Biochemist: The target is a flavodoxin-like domain-containing protein from Methanobacteriaceae.

Target sequence: MTKSLILYFSRAGENYTSQGIKNIEIGNTEVIANYIKEFTEADMFKMEPLNDYPEDYMQCTEVAQKELNDDARPELKEYIEDISEYDMIYLGFPNWWNTMPMPVWTQLEKLDFDGKTIKPFVTHEGSGFGKSEKDIKNLCPGVKLAKGLSIRGSSVEDSKKKVKHWVKKG

Starting binder: QKMTRKEALEKLLEMFRELRAKPDKTEDDVDEAMEVMNSVLYDNGFSFERISDFFYALQPFFSFEDFDGEVDAAIKFLEELLKEE

Predicted starting complex, target first:
Amino acid sequence: MTKSLILYFSRAGENYTSQGIKNIEIGNTEVIANYIKEFTEADMFKMEPLNDYPEDYMQCTEVAQKELNDDARPELKEYIEDISEYDMIYLGFPNWWNTMPMPVWTQLEKLDFDGKTIKPFVTHEGSGFGKSEKDIKNLCPGVKLAKGLSIRGSSVEDSKKKVKHWVKKG
Amino acid sequence: QKMTRKEALEKLLEMFRELRAKPDKTEDDVDEAMEVMNSVLYDNGFSFERISDFFYALQPFFSFEDFDGEVDAAIKFLEELLKEE
Repeated sequence: MTKSLILYFSRAGENYTSQGIKNIEIGNTEVIANYIKEFTEADMFKMEPLNDYPEDYMQCTEVAQKELNDDARPELKEYIEDISEYDMIYLGFPNWWNTMPMPVWTQLEKLDFDGKTIKPFVTHEGSGFGKSEKDIKNLCPGVKLAKGLSIRGSSVEDSKKKVKHWVKKG
Repeated sequence: QKMTRKEALEKLLEMFRELRAKPDKTEDDVDEAMEVMNSVLYDNGFSFERISDFFYALQPFFSFEDFDGEVDAAIKFLEELLKEE
């Protein structure tokens, strides 16, 4: 039996929805992470930044862009330090500025992915994975990058069946 | 044989123009095309900042499922890049 970890970053609060920018109680990526948990025996670890992003959506995008441009490694509240027991990592994040949010980079750099498989899942507003899969390969030497799952944020509540099929494909 | 930047843009434009003409295009159709565009543009050395700015500006169309609008925006973006080549 493959031992699996769900490792994800998610931001609740103001996000784009089918009705424009609205406050959501559960971040889009977390909805998907919870579906994966329903269909697998995976452990879960949420990557939470030490300092919260602004609640205002536009201000959040500005902070995120500056972090990307500065090649920043924002600190996390808690780190997972050892993934040696896992064979499969479900790595989840929203697409921010066509890649992963920088807190994800902070965590990934601390881990040894050699011989591991990553199944990435992304939430987005039309950009899909962007450059994130290339960034994962660069950050995680020796990793096998499996076929990922890309879900528009407005579609996450309706994606349960799609997630179920995706996790069963290995 | 490596494709030129101009040839890459022309192939992407052909793809999006065919998608524009498709009746009843779906979310998956548009998302797949955008993924191809992302990969092709990045692999051919186009500015990451230009690509990311394009997707940032695309967000309002997403909220209203304006798939023709999203495709038209992609065509305009690619035409602007092609003029620079």

Structural biologist: All the structures and binding effects here are model predictions, with no laboratory measurement behind them.

Biochemist: The first round makes M34I and F64G in the binder. Met34, in helix 2, grazes the target's Gly126, and the loop residue Phe64 has no steady partner. What happens?

Structural biologist: Computed binding goes down, so the starting design remains the current lead. Ile34 rests against the target's Ser127, but the binder's Asn38 loses its hydrogen bond to Asn98, and its Glu35 sits near the like-charged Glu133. Those indirect changes may outweigh the new contact.

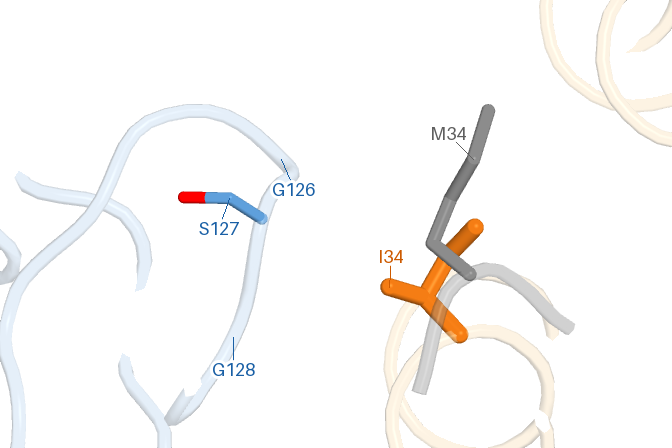
M34I beside the target's Gly126, Ser127 and Gly128, with the old side chain gray, the new one orange and target residues blue. In every panel, a dashed line is a polar contact in that particular model; the discussion ignores those that don't recur across predictions.

Biochemist: What about V30G and D53E? Val30, in helix 2, lightly touches the target's Arg152, while Asp53, in helix 3, brushes Gln65 and Trp97.

Structural biologist: Computed binding drops sharply, and the binder cannot be placed reliably. Glycine may destabilize helix 2, though such slight original contacts explain little.

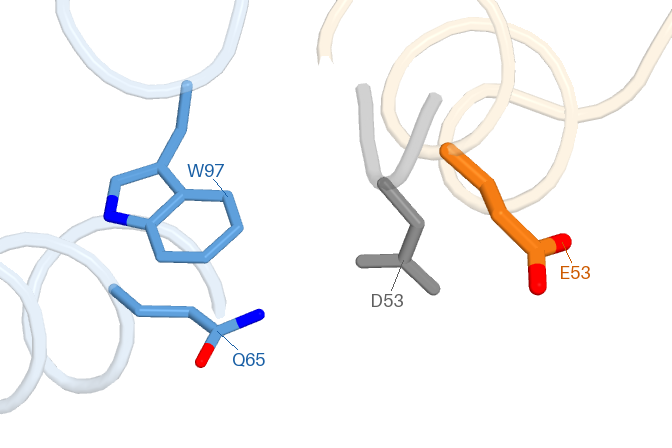
D53E near the target's Gln65 and Trp97, overlaid on the earlier pose.

Biochemist: Next come E35N, D53N and P60H. Glu35 lies against the target's Gly128 and Phe129, hydrogen bonding to the latter's backbone. Asp53 has those light contacts, and Pro60, in helix 3, skims Tyr16.

Structural biologist: Computed binding goes up, and all three mutations enter the current lead. Asn35 keeps the backbone bond without a negative charge, and Asn53 still brushes the same partners. His60 settles against the target's Tyr16 and Tyr57, hydrogen bonding to Tyr57, while the binder's Tyr42 gains a bond to Asn98. Histidine's contacts plausibly help, but no mutation can be credited alone.

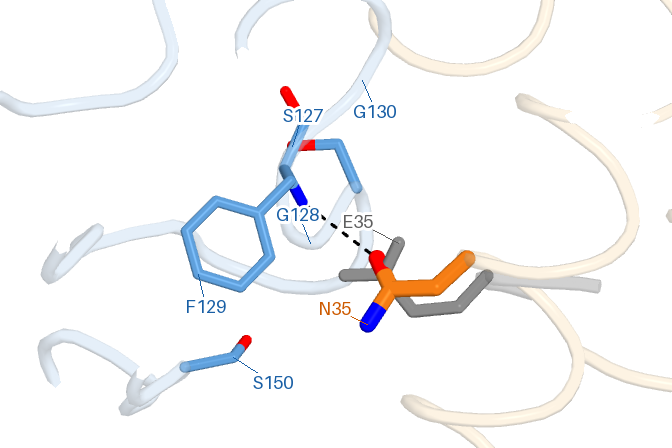
E35N beside the target's Gly128, Phe129 and Gly130.

Biochemist: Then Y42W with Q59N? Tyr42, in helix 2, bonds to the target's Asn98 and leans on Lys131. Gln59, in helix 3, hydrogen bonds to Ser127 and the Glu125 backbone.

Structural biologist: This pair lowers computed binding and is set aside. Trp42 covers the target's Lys131 and Lys134 but loses the Asn98 bond, a possible cost of giving up the hydroxyl. Asn59 adds backbone bonds to Gly126 and Ser127, yet the binder's Asn38 loses its own to Ser127.

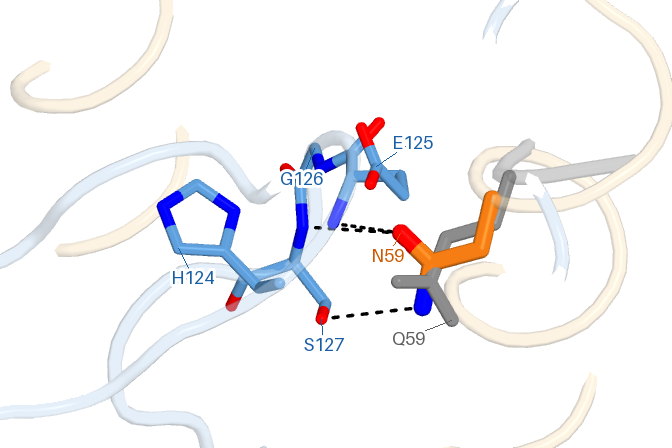
Q59N alongside the target's Glu125, Gly126 and Ser127.

Biochemist: How do N38E, S52F and H60F fare? Asn38, in helix 2, bonds to the target's Asn98 and Ser127 backbone. Ser52, in helix 3, grazes Trp97 and Asn98, and His60 meets Tyr16 and Tyr57.

Structural biologist: Computed binding falls steeply, with no trustworthy arrangement of the complex. Glutamate and phenylalanine cannot donate side-chain hydrogen bonds as Asn38 and His60 can, and a ring at 52 may be too bulky.

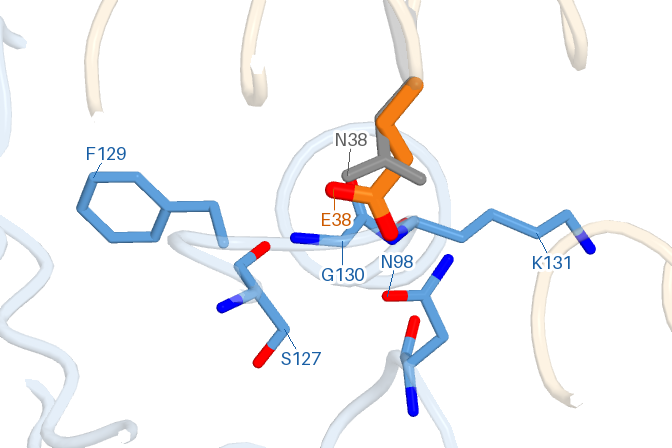
N38E near the target's Asn98, Ser127 and Gly130, overlaid on the earlier pose.

Biochemist: Another round combines Y42W, H60I and E70W. Tyr42 and His60 bond to the target's Asn98 and Tyr57, respectively, and Glu70, in helix 4, forms a salt bridge with Arg152.

Structural biologist: Down goes computed binding, by a large margin. Trp42 again lacks the Asn98 bond, Ile60 holds Tyr16 but not Tyr57, and Trp70 lies against Gly126. The binder's Glu27 picks up a bridge to Arg152, but greasy contacts seem a poor exchange for the polar ones lost.

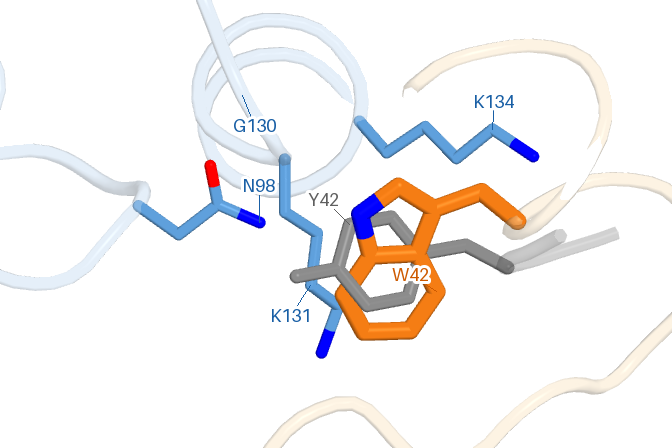
Y42W among the target's Asn98, Lys131 and Lys134.

Biochemist: And S52E with F64Y? Ser52 just reaches the target's Trp97 and Asn98, while in the current lead Phe64 nestles among Tyr16, Thr17, Ser18, Glu125 and Ser154.

Structural biologist: Computed binding goes down heavily. Neither new residue finds a steady partner, and the binder's Phe48, in helix 3, loses the target's Leu68 and Asn98. A larger, charged residue at 52 may disturb that neighboring patch, though the mutations cannot be separated.

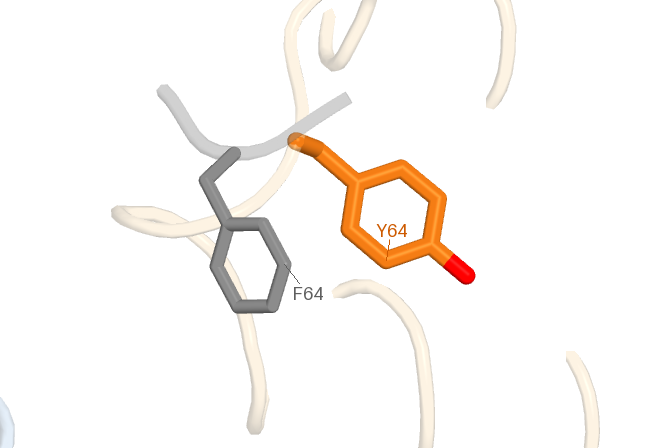
F64Y, with the old binder overlaid on the new pose and no target residue close enough to draw.

Biochemist: Now F55M and Q59E, both in helix 3. Phe55 rests on the target's Asn98 and Ser127, and Gln59 bonds to Ser127 and the Glu125 backbone.

Structural biologist: Computed binding rises, and the current lead takes both mutations. Met55 keeps the same partners. Glu59 retains its bonds and adds one to the target's Ser127 backbone, plus close contact with Gly126. A carboxylate suits a loop offering backbone NH groups and a hydroxyl, and flexible methionine may ease the fit. Either could drive the gain.

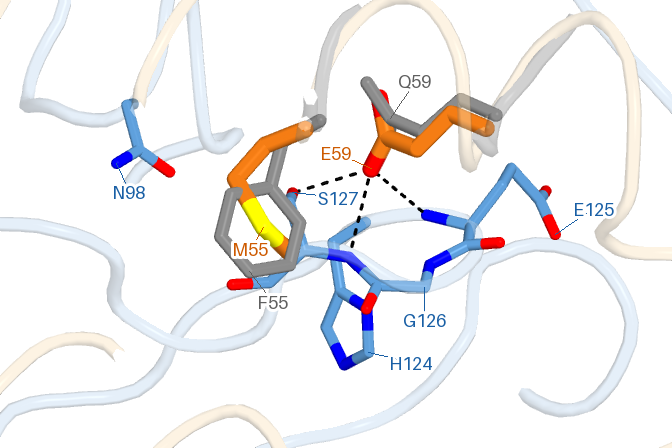
Q59E and F55M beside the target's Asn98, Glu125, Gly126 and Ser127.

Biochemist: What follows from Y56F, L58A and E65R? In helix 3, Tyr56 lies against the target's Trp97 and Leu58 grazes Gly126. The binder's Glu65, in a loop, has no lasting contact.

Structural biologist: There is a large fall in computed binding, and the binder shifts. Phe56 moves to the target's Tyr16, Tyr57 and Met58, Ala58 has no steady partner, and Arg65 bonds to the Ser154 backbone. The binder's Tyr42 loses its Asn98 bond. Trimming leucine might loosen the helices' fit, but that is conjecture.

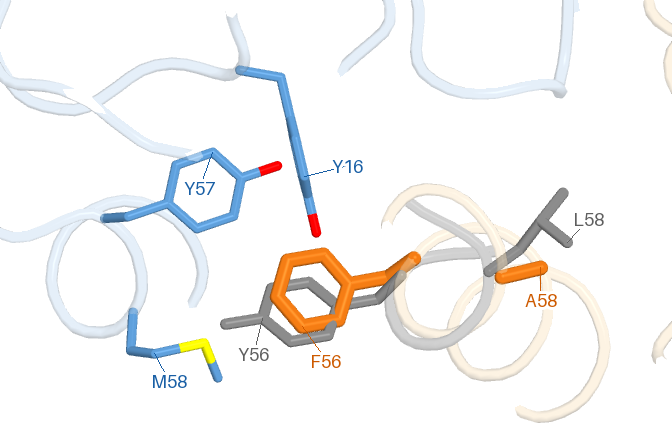
Y56F and L58A with the target's Tyr16, Tyr57 and Met58, the old binder overlaid on the new pose.

Biochemist: Take D31Y with Y56H. Asp31, in helix 2, touches the target's His124 and forms a salt bridge with Arg152, while Tyr56 sits on Trp97.

Structural biologist: Computed binding goes far down. His56 keeps the target's Trp97 and adds Thr61, but Tyr31 retains only His124, and the binder's Glu27 lets go of Arg152 and Ser155. Losing the charge pair with arginine is a likely contributor.

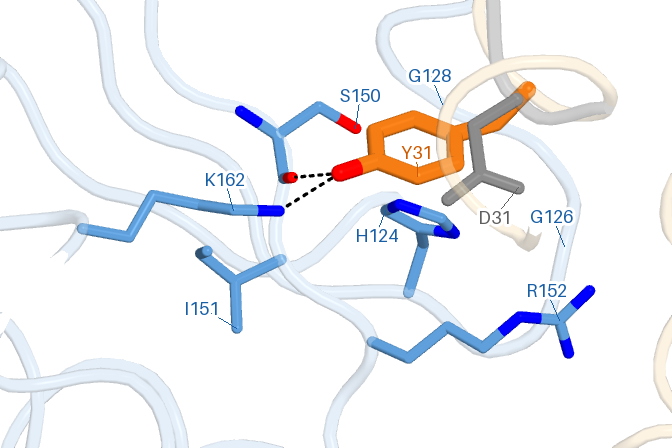
D31Y near the target's His124 and Arg152.

Biochemist: Suppose Y56F comes with F64G. Tyr56 contacts the target's Trp97, and Phe64 covers Tyr16, Thr17, Ser18 and Glu125.

Structural biologist: Computed binding holds about level, and the current lead stays. Phe56 lies against the target's Trp97 and Thr61, while Gly64 merely brushes Ser18. Unless opposing effects cancel, neither the hydroxyl at 56 nor the ring at 64 is essential, despite that ring's broad contact.

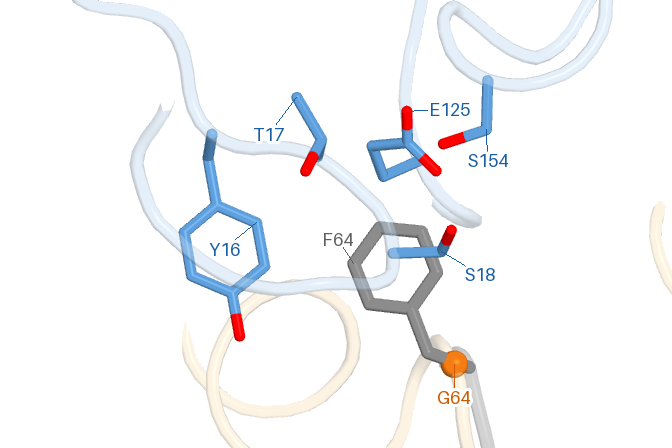
F64G beside the target's Tyr16, Thr17, Ser18 and Glu125.

Biochemist: And Y56F alongside S47D and K76A? Tyr56 has the target's Trp97, but neither Ser47, in a loop, nor Lys76, in helix 4, has a steady partner.

Structural biologist: Computed binding declines sharply as the binder changes position. Phe56 meets the target's Met58, Thr61 and Trp97, Asp47 skims Lys131, and Ala76 stays clear. The binder's Asp28 loses its salt bridge to Lys162. Since Y56F was tolerated earlier, the other mutations may be acting indirectly.

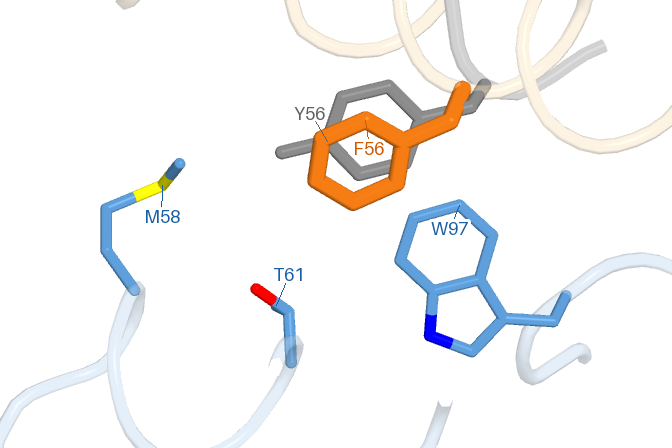
Y56F among the target's Met58, Thr61 and Trp97.

Biochemist: Next are H60L and F64T. His60 lies against the target's Tyr16 and bonds to it and to Tyr57, while Phe64 covers Tyr16 through Ser18, plus Glu125.

Structural biologist: They bring computed binding down and are not kept. Leu60 only grazes the target's Tyr16 and Met58, and Thr64 touches Ser154. With glycine tolerated at 64 in the Y56F pairing, losing histidine's ring and hydrogen bonds looks the likelier cause.

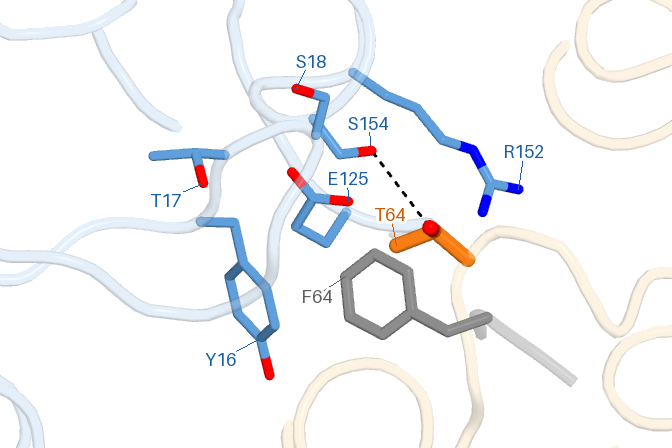
F64T near the target's Tyr16, Glu125 and Ser154.

Biochemist: What of Y56F, F67D and K76A? Tyr56 rests on the target's Trp97, Phe67 in helix 4 brushes Arg152, and Lys76 has no regular contact.

Structural biologist: Computed binding suffers a large drop. Phe56 ends up at the target's Arg152, away from Trp97, and neither Asp67 nor Ala76 engages the target. Phe67 may support the binder's fold, which a charge could upset, but the contacts cannot establish that.

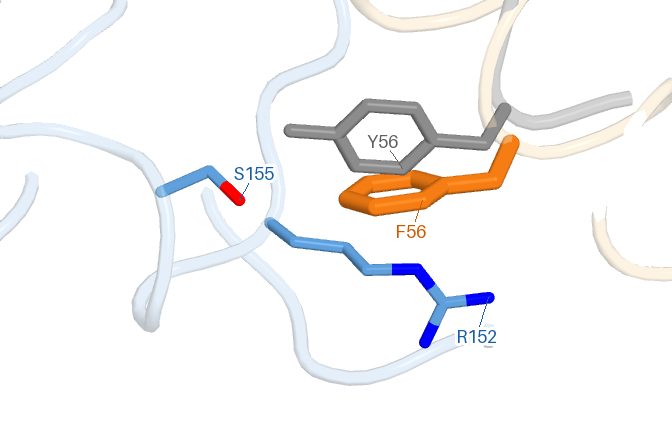
Y56F with the target's Arg152 and Ser155, the old binder overlaid on the new pose.

Biochemist: Consider E27R, M55R and F64W. Glu27, in helix 2, touches the target's Arg152 and bonds to Ser155. Met55 meets Asn98 and Ser127, and Phe64 occupies the patch around Tyr16.

Structural biologist: Computed binding plunges, leaving no dependable pose. Arg27 could be repelled by the target's Arg152, and Arg55 would put a charge into a close-fitting spot, though neither is tested alone.

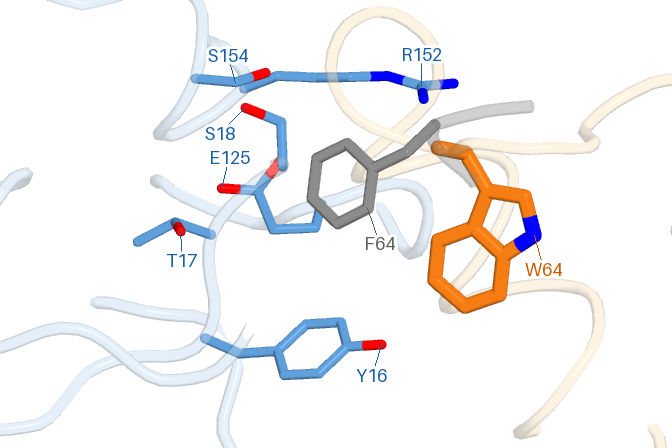
F64W near the target's Tyr16, Thr17, Ser18 and Glu125, overlaid on the earlier pose.

Biochemist: How about D31V, D43W and F48Y? Asp31 and Asp43, both in helix 2, pair with the target's Arg152 and Lys134, respectively. Phe48 fits against Leu68, Asn98 and Lys131.

Structural biologist: Computed binding goes down a long way. Tyr48 keeps those partners and adds a bond to the target's Trp97 backbone, but Val31 touches only His124 and Trp43 has no steady contact. The lost salt bridges probably dominate, even though the binder's Glu27 now pairs with Arg152.

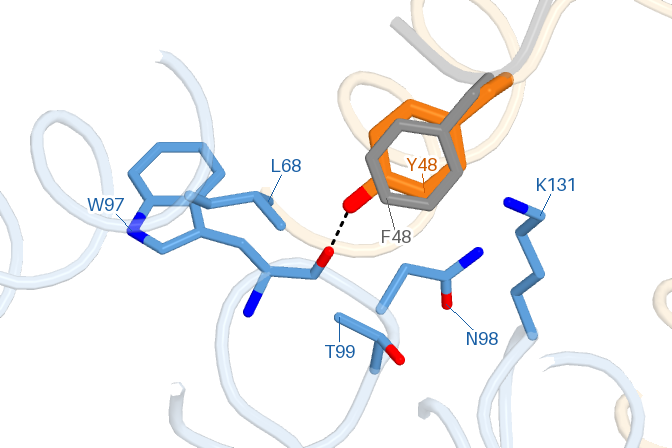
F48Y among the target's Leu68, Trp97, Asn98 and Lys131.

Biochemist: And D31E, Y42E and E59R? Asp31 pairs with the target's Arg152, Tyr42 meets Asn98, Lys131 and Lys134, and Glu59 grips the loop from Glu125 to Ser127.

Structural biologist: Computed binding falls greatly, and the binder's placement becomes uncertain. Arginine at 59 cannot accept hydrogen bonds as glutamate does, and position 42 loses its ring. Glu31 preserves the charge, but this combination cannot tell us whether its extra length is tolerated.

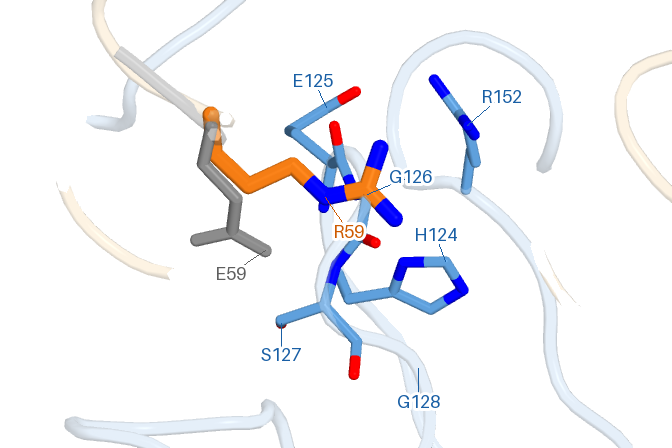
E59R near the target's Glu125, Gly126 and Ser127, overlaid on the earlier pose.

Biochemist: Which design comes out best overall?

Structural biologist: The one carrying E35N, D53N, P60H, F55M and Q59E. Its computed binding is far above the start's, and its interface is predicted with confidence.

Final binder: QKMTRKEALEKLLEMFRELRAKPDKTEDDVDEAMNVMNSVLYDNGFSFERISNFMYALEHFFSFEDFDGEVDAAIKFLEELLKEE

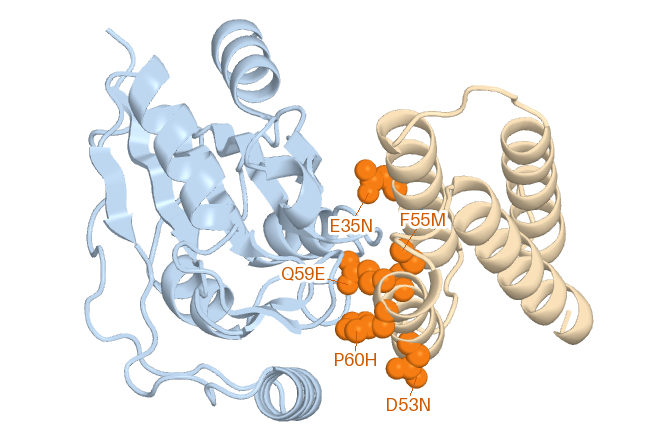
The final complex, with the target pale blue, the binder pale orange and side chains that differ from the start as orange spheres.

Biochemist: So what does this target want from a binder?

Structural biologist: The predictions favor acidic side chains facing its basic ones: the binder's Asp31 and Glu70 at Arg152, with Glu27 nearby, Asp28 at Lys162 and Asp43 at Lys134. The target's loop from Glu125 to Gly130 suits polar partners, namely the binder's Glu59, Asn35 and Asn38. Rings that also hydrogen bond are favored at binder positions 42 and 60, tyrosine toward the target's Asn98 and histidine toward its Tyr16 and Tyr57. The binder's Phe48, Met55 and an aromatic residue at 56 supply packing around the target's Trp97 and Asn98, while position 64 seems less critical than it looks.

The predictions argue against replacing those acids with hydrophobic residues or arginine, enlarging the binder's Ser52, or stripping the hydrogen-bonding groups from 42 and 60. These preferences are all inferred from mutations made in combination.